Engineer: An arginine at the start of a helix marks this site, offering both a positive charge and a long stem to pack against. The target is an LpdD-like chaperone-like domain-containing protein from Erysipelotrichales, possibly just one domain of it.

The target sequence is MNDTERRCYMRKIHVKRRMQYMGDDIVILLTGGVSHIGTHVTAIPYEKDGSWHVTLQTWNMISHRDDILAIPYARELALLTHHSVVCVCGVHLDDITREEIEYISAWCEKDRKHMREEYQNERAL

The starting binder, a nanobody numbered sequentially along its chain, is QVQLQESGGGLVQPGGSLRLSCAASGTDFGLLYMGWYRQAPGKERELVASIIGDFPPKYAESVEGRFTISRDNVKNTLYLQMNSLKPEDTAMYYCRDGVTDSWGQGTQVTVSS

Predicted starting complex, target first:
Amino acid sequence: MNDTERRCYMRKIHVKRRMQYMGDDIVILLTGGVSHIGTHVTAIPYEKDGSWHVTLQTWNMISHRDDILAIPYARELALLTHHSVVCVCGVHLDDITREEIEYISAWCEKDRKHMREEYQNERAL
Amino acid sequence: QVQLQESGGGLVQPGGSLRLSCAASGTDFGLLYMGWYRQAPGKERELVASIIGDFPPKYAESVEGRFTISRDNVKNTLYLQMNSLKPEDTAMYYCRDGVTDSWGQGTQVTVSS
């Protein structure tokens, strides 16, 4: 163990986002690492006083905190589309570090920008 | 939709203490990924302290041992206890929700004689 030099070797992490329509409603699958269901988040959009809002219902499996990743996917897309969105998230790495969570969160932030752009481009066609 | 309101800033002498609060409203998922940032005049905004999930808090090296971040999920309020304040801590302090990338308006902390 090197007391004077700390090295963090981050595993290469592959996160995948898939999107499917159920009528106008949307299902998002967010997977990575040893993928199994860790959480699902349902975002139900509604209009109040001329503005759109979202009600969230979050379901976490025991010992899972995938909700940090799943909530913004469901919420943002429901606000953009005005349809219900479910995000099912299974991003799991054994002994995941704080740095790895921060890295994955940053990747997801960029991916959500692409997700919103993809939706808007499809509507423009 | 998430609204963040900072409070507790003010003028304090070196060595003094302040407790900042950030009240969150419009959130139905709690305080999952929260942080305090600061920006001094002419400088870039920098992370001061953050909480993500159940991991131990993370602090900027310049404040470690002096500042303590905490959260109250019942009140939906994030705190920053600031002890042993120095003139270098003078800045506008901002609360951020990292899940939604929401920012508060800031609260000024001024440390001077």

Analyst: All structures and binding effects here are predicted by computation rather than measured in a laboratory. That arginine is target R98. The binder's CDR2 loop surrounds it with S50, I52, F55, P56 and K58. In CDR1, D28, F29 and L32 between them meet target L56, I68 and I71, while V99 in CDR3 rests on target I71 and P72.

Engineer: With that design as the baseline, what do the binder edits L32->S and P56->H do?

Analyst: They give a large predicted loss. In the baseline, L32 lies against target I68 and the P56 backbone hydrogen-bonds to target R98. The variant cannot be placed reliably, so lost hydrophobic contact and a looser CDR2 are only possible causes.

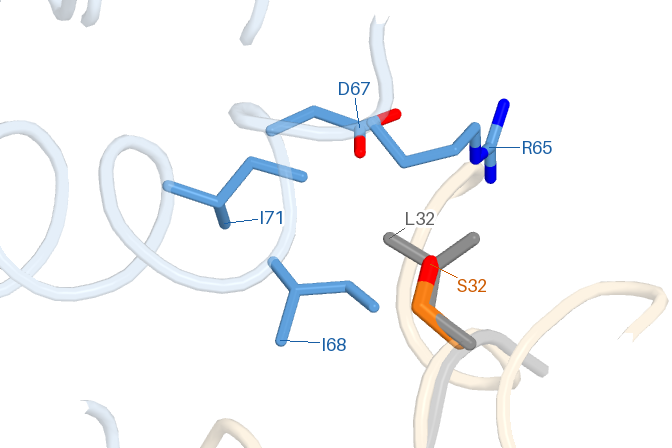
Binder edit L32->S is laid onto the earlier pose near target R65, D67, I68 and I71, with the old side chain gray, the new one orange and target residues blue. Only one of the repeated predictions is pictured each time, with dashes for its possible hydrogen bonds; the text goes by what most predictions agree on, which may be fewer bonds.

Engineer: What about Y33->A in CDR1 with P57->G in CDR2?

Analyst: The pair is computed to be unfavorable. Y33 grazes target E102 and S105, whereas alanine makes no lasting contact. Glycine, like proline, only brushes target R98. Losing the ring or the proline's stiffness could each matter.

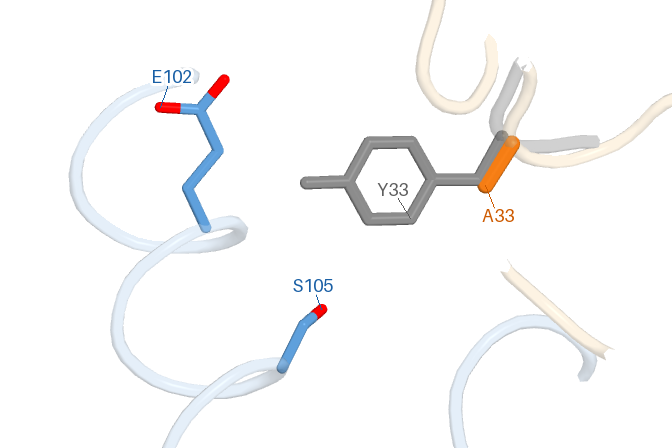
Binder edit Y33->A is shown with target E102 and S105.

Engineer: And Y33->W with T100->I in CDR3?

Analyst: This variant is predicted to improve binding and becomes the baseline. Tryptophan presses against target I68 and S105, and isoleucine lies along target R75, which threonine hardly reaches. Both larger side chains seem to turn marginal contacts into packing, though their contributions cannot be separated.

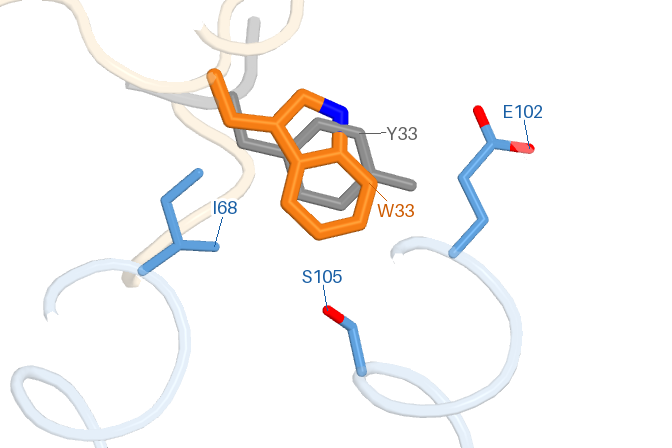
Binder edit Y33->W is shown with target I68, E102 and S105.

Engineer: How do F29->L and V99->I fare?

Analyst: The variant is inferior by the score. Isoleucine adds target I68 to valine's contacts. Leucine keeps target I71 but no longer reaches L56, and binder D28 loses its packing and hydrogen bond there too. Releasing that edge may outweigh the added contact.

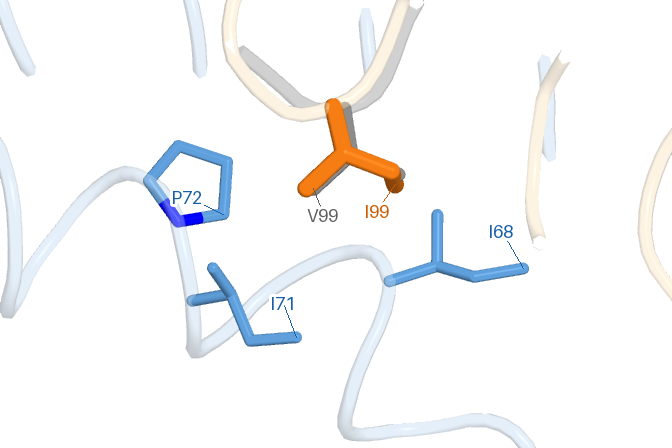
Binder edit V99->I is shown with target I68, I71 and P72.

Engineer: What happens with F29->Y and S50->T?

Analyst: Together they are predicted to be harmful. Tyrosine covers target L56 and I71 just as phenylalanine does, but threonine loses serine's hydrogen bond to target R98. That makes position 50 the likelier cause, perhaps because the added methyl misaligns the hydroxyl.

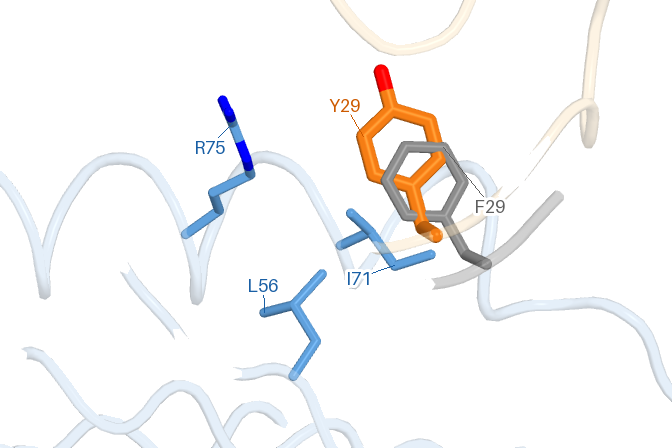
Binder edit F29->Y is shown with target L56, I71 and R75.

Engineer: What about I52->L and G53->L, both in CDR2?

Analyst: They bring a predicted gain, and both carry forward. Position 52 stays on target R98 while trading E102 for I101. At 53, where glycine has no stable contact, leucine reaches target R65 and I68. The extra buried nonpolar surface plausibly helps.

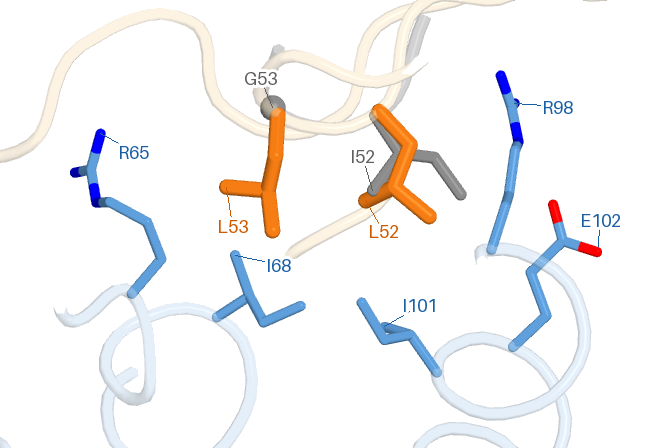
Binder edits I52->L and G53->L are shown with target R65, I68, R98, I101 and E102.

Engineer: Suppose the reversal L52->I comes with P57->I.

Analyst: That is predicted to be harmless but no better, so the baseline stays. Position 52 returns from target I101 to E102, and position 57 still only skims target R98. The tie hints that the preceding gain owes more to position 53.

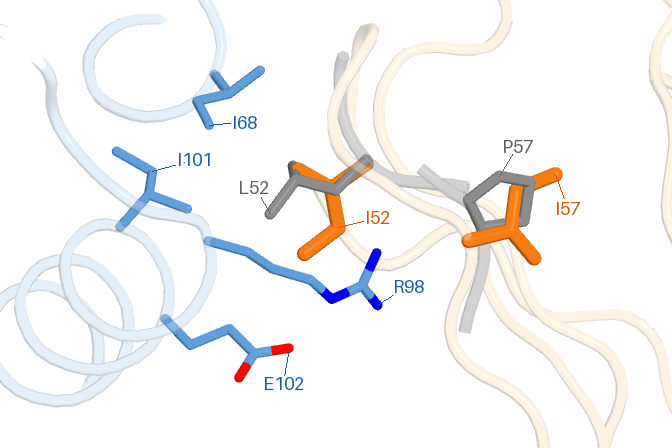
Binder edits L52->I and P57->I are shown with target I68, R98, I101 and E102.

Engineer: And I51->D with F55->Q in the same loop?

Analyst: They are predicted to impair binding severely. Baseline F55 covers target T97, R98 and I101, while I51 scarcely meets R98. The variant has no dependable pose to interpret, but removing the ring could cost packing, and a charge at 51 could disturb the nanobody's own fold.

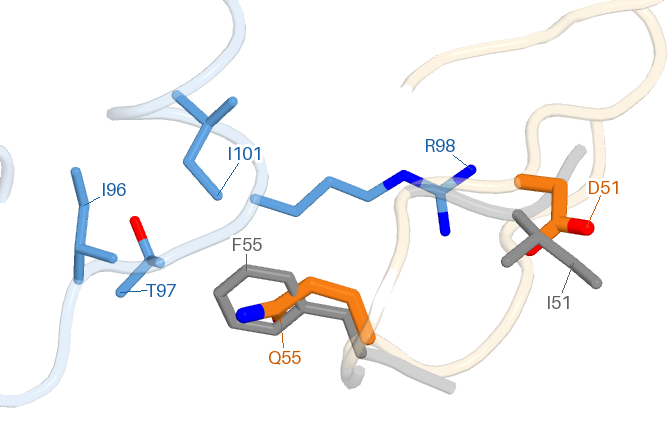
Binder edits F55->Q and I51->D are shown with target I96, T97, R98 and I101.

Engineer: How does L32->W with F55->Y compare?

Analyst: It is about level by the score and is not kept. Tyrosine retains the ring's packing and adds a hydrogen bond to the backbone of target I96. Position 32 shifts from target I68 to R65, and binder D28 lets go of target L56. Benefit and cost may cancel.

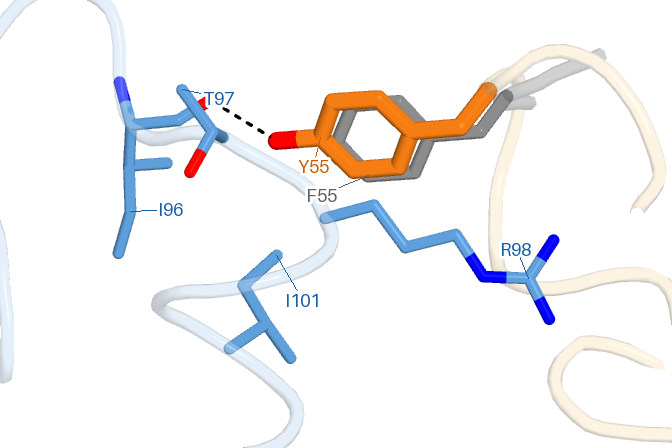
Binder edit F55->Y is shown with target I96, T97, R98 and I101.

Engineer: What do L32->I and K58->R give?

Analyst: A predicted loss. Isoleucine still meets target I68, and arginine keeps lysine's salt bridge to target E102 while adding one to E99. Either cation sits near the positive target R98. Binder L53 does lose target I68, but the contacts offer no clear explanation.

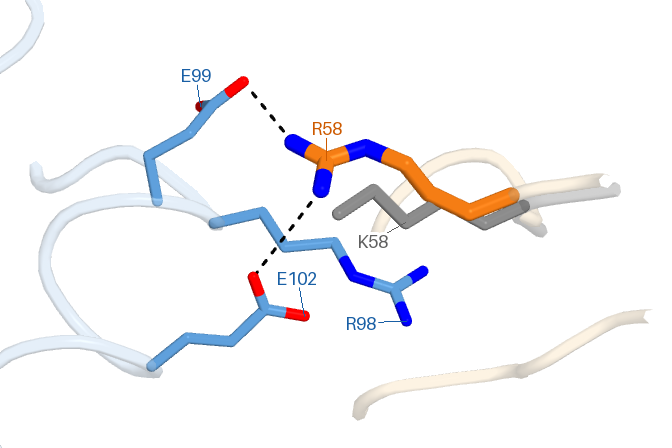
Binder edit K58->R is shown with target R98, E99 and E102.

Engineer: What if F29->Y and F55->Y come together?

Analyst: This variant is superior by the score and becomes the baseline. Y29 preserves the packing on target L56 and I71, while Y55 again adds its bond to the target I96 backbone. That bond is the visible difference, and the earlier partners, S50->T and L32->W, may have masked a benefit. Neither tyrosine is tested alone.

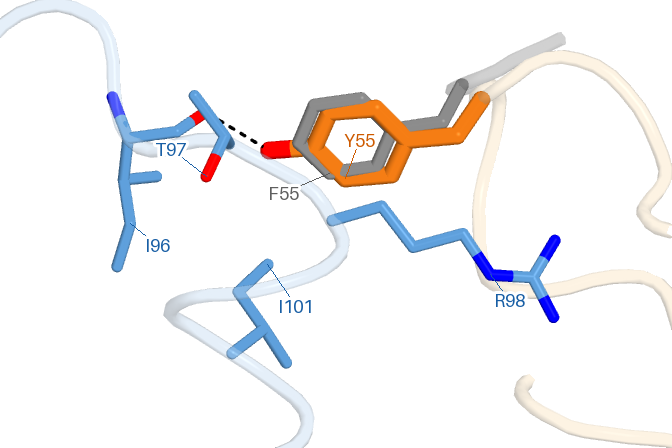
Binder edit F55->Y is shown beside target I96, T97, R98 and I101.

Engineer: Then what about Y55->F with V99->N?

Analyst: It is computed to be strongly unfavorable. Phenylalanine gives up the bond to target I96. Asparagine hydrogen-bonds to the backbone of target I68 but loses valine's contact with I71. A polar amide probably suits that hydrophobic patch poorly, although both edits may contribute.

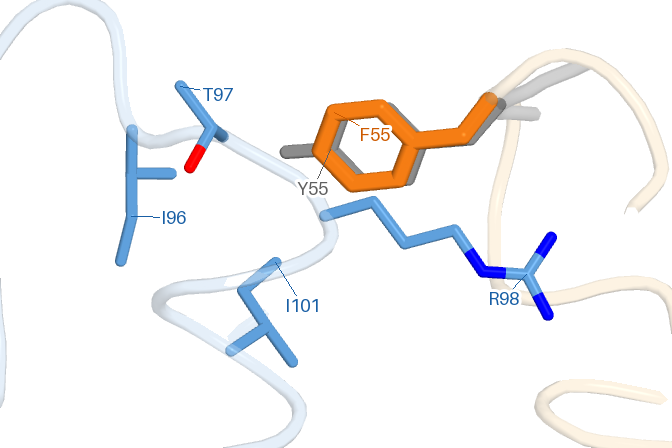
Binder edit Y55->F is shown with target I96, T97, R98 and I101.

Engineer: How about L32->H and I100->R?

Analyst: The predicted loss is large. L32 now only grazes the target, whereas histidine settles against target R65, and binder D28 and Y29 both leave target L56. At 100, packing on target R75 gives way to a bond from the binder's backbone. Bringing two arginines together may also carry a cost.

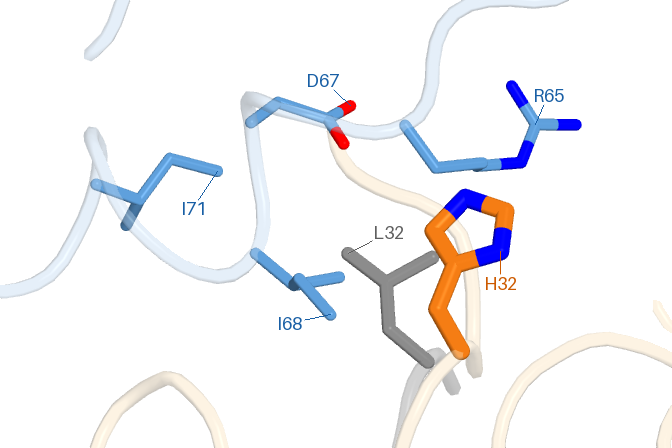
Binder edit L32->H is shown with target R65, D67, I68 and I71.

Engineer: And V99->F with I100->E?

Analyst: That variant is far inferior by the score. The baseline pair covers target I71, P72 and R75, but the variant's placement is too uncertain to assign contacts. Phenylalanine may be too bulky, and any attraction between glutamate and target R75 fails to rescue the combination.

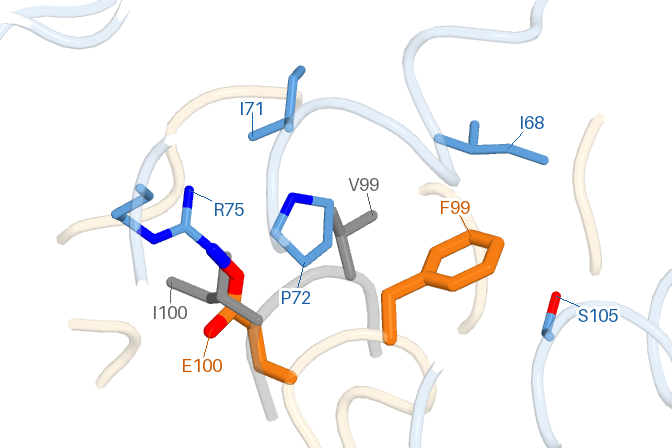
Binder edits V99->F and I100->E are shown with target I68, I71, P72, R75 and S105.

Engineer: What comes of L32->Y with P56->Q?

Analyst: They are predicted to impair binding. Tyrosine leans on target R65 in place of leucine's light contacts, and glutamine keeps the backbone bond to target R98. The contacts leave the loss unexplained, though proline may help hold CDR2 in shape.

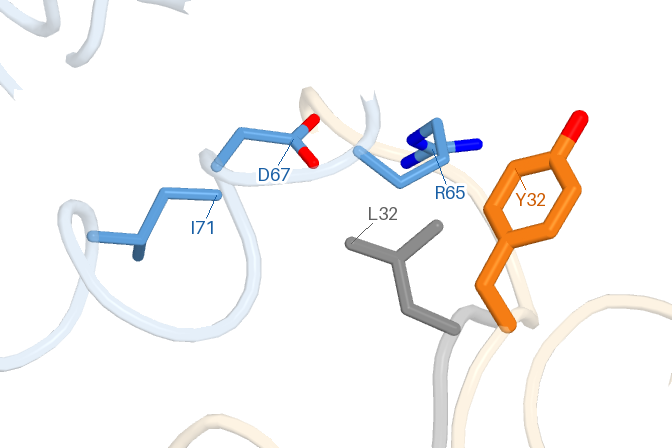
Binder edit L32->Y is shown with target R65, D67 and I71.

Engineer: What about W33->N and S50->Y?

Analyst: The combination is computed to be unfavorable. Tryptophan spans target I68, E102 and S105, while asparagine hardly reaches I68. Tyrosine bonds to target E102 instead of R98, and binder K58 loses its salt bridge. Lost packing and a disrupted polar network could both be responsible.

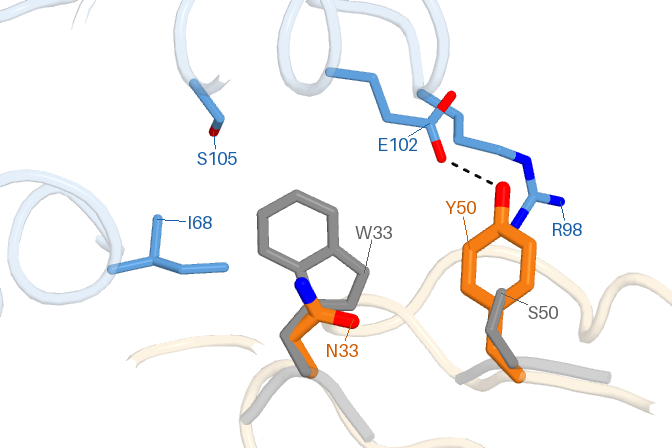
Binder edits W33->N and S50->Y are shown with target I68, R98, E102 and S105.

Engineer: And L53->H in CDR2 with G98->V in CDR3?

Analyst: They are predicted to be helpful, and both are kept. Histidine stays against target R65 and exchanges packing on I68 for a hydrogen bond to D67. Nearby, binder D54 gains a salt bridge to target R65. A polar ring seems to suit this charged edge. Binder position 98 has no lasting contact before or after, but valine could influence the loop's shape.

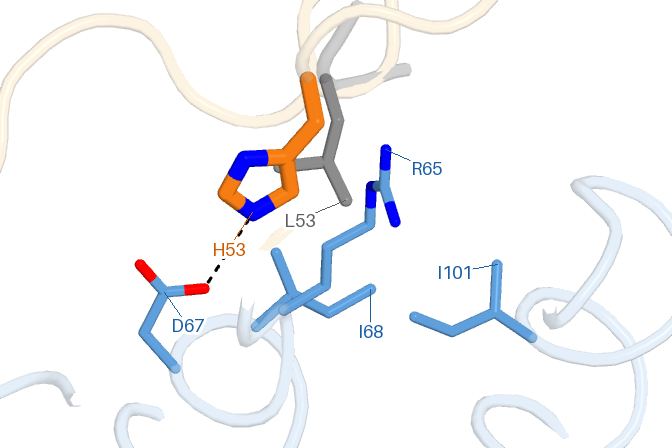
Binder edit L53->H is shown with target R65, D67, I68 and I101.

Engineer: Which design is best overall?

Analyst: That last variant, which is far superior to the start by the score and has a confidently predicted interface. It carries F29->Y, Y33->W, I52->L, G53->H, F55->Y, G98->V and T100->I.

Its sequence is QVQLQESGGGLVQPGGSLRLSCAASGTDYGLLWMGWYRQAPGKERELVASILHDYPPKYAESVEGRFTISRDNVKNTLYLQMNSLKPEDTAMYYCRDVVIDSWGQGTQVTVSS

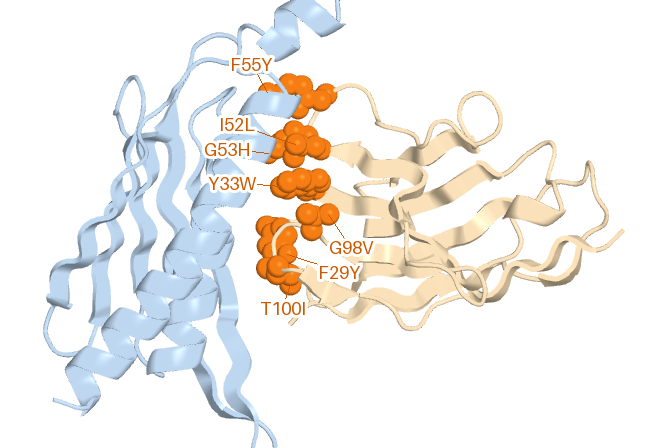
The whole final complex is shown with the target pale blue, the binder pale orange and side chains that differ from the start as orange spheres.

Engineer: So what does this target want from a binder?

Analyst: The predictions favor enclosing target R98 with a small hydrogen-bonding serine at binder position 50, an aliphatic residue at 52, proline at 56 and a ring at 55, preferably tyrosine to reach the target backbone. Binder K58 pairs with target E102, while binder H53 and D54 complement target D67 and R65.

Elsewhere they favor nonpolar packing: an aromatic at binder 29 across target L56 and I71, tryptophan at 33 over target I68, compact valine at 99 on target I71 and P72, and isoleucine at 100 along target R75.

They disfavor variants that shrink binder position 33, enlarge 50, replace P56, put polar or charged residues at 51, 99 or 100, or enlarge 99. No replacement for binder L32 appears in an improved variant, and neither does detachment of binder D28 from target L56. Because the edits come in pairs, these preferences are inferences, but an added hydrogen bond or salt bridge repeatedly fails to give a predicted gain when established contacts are sacrificed elsewhere.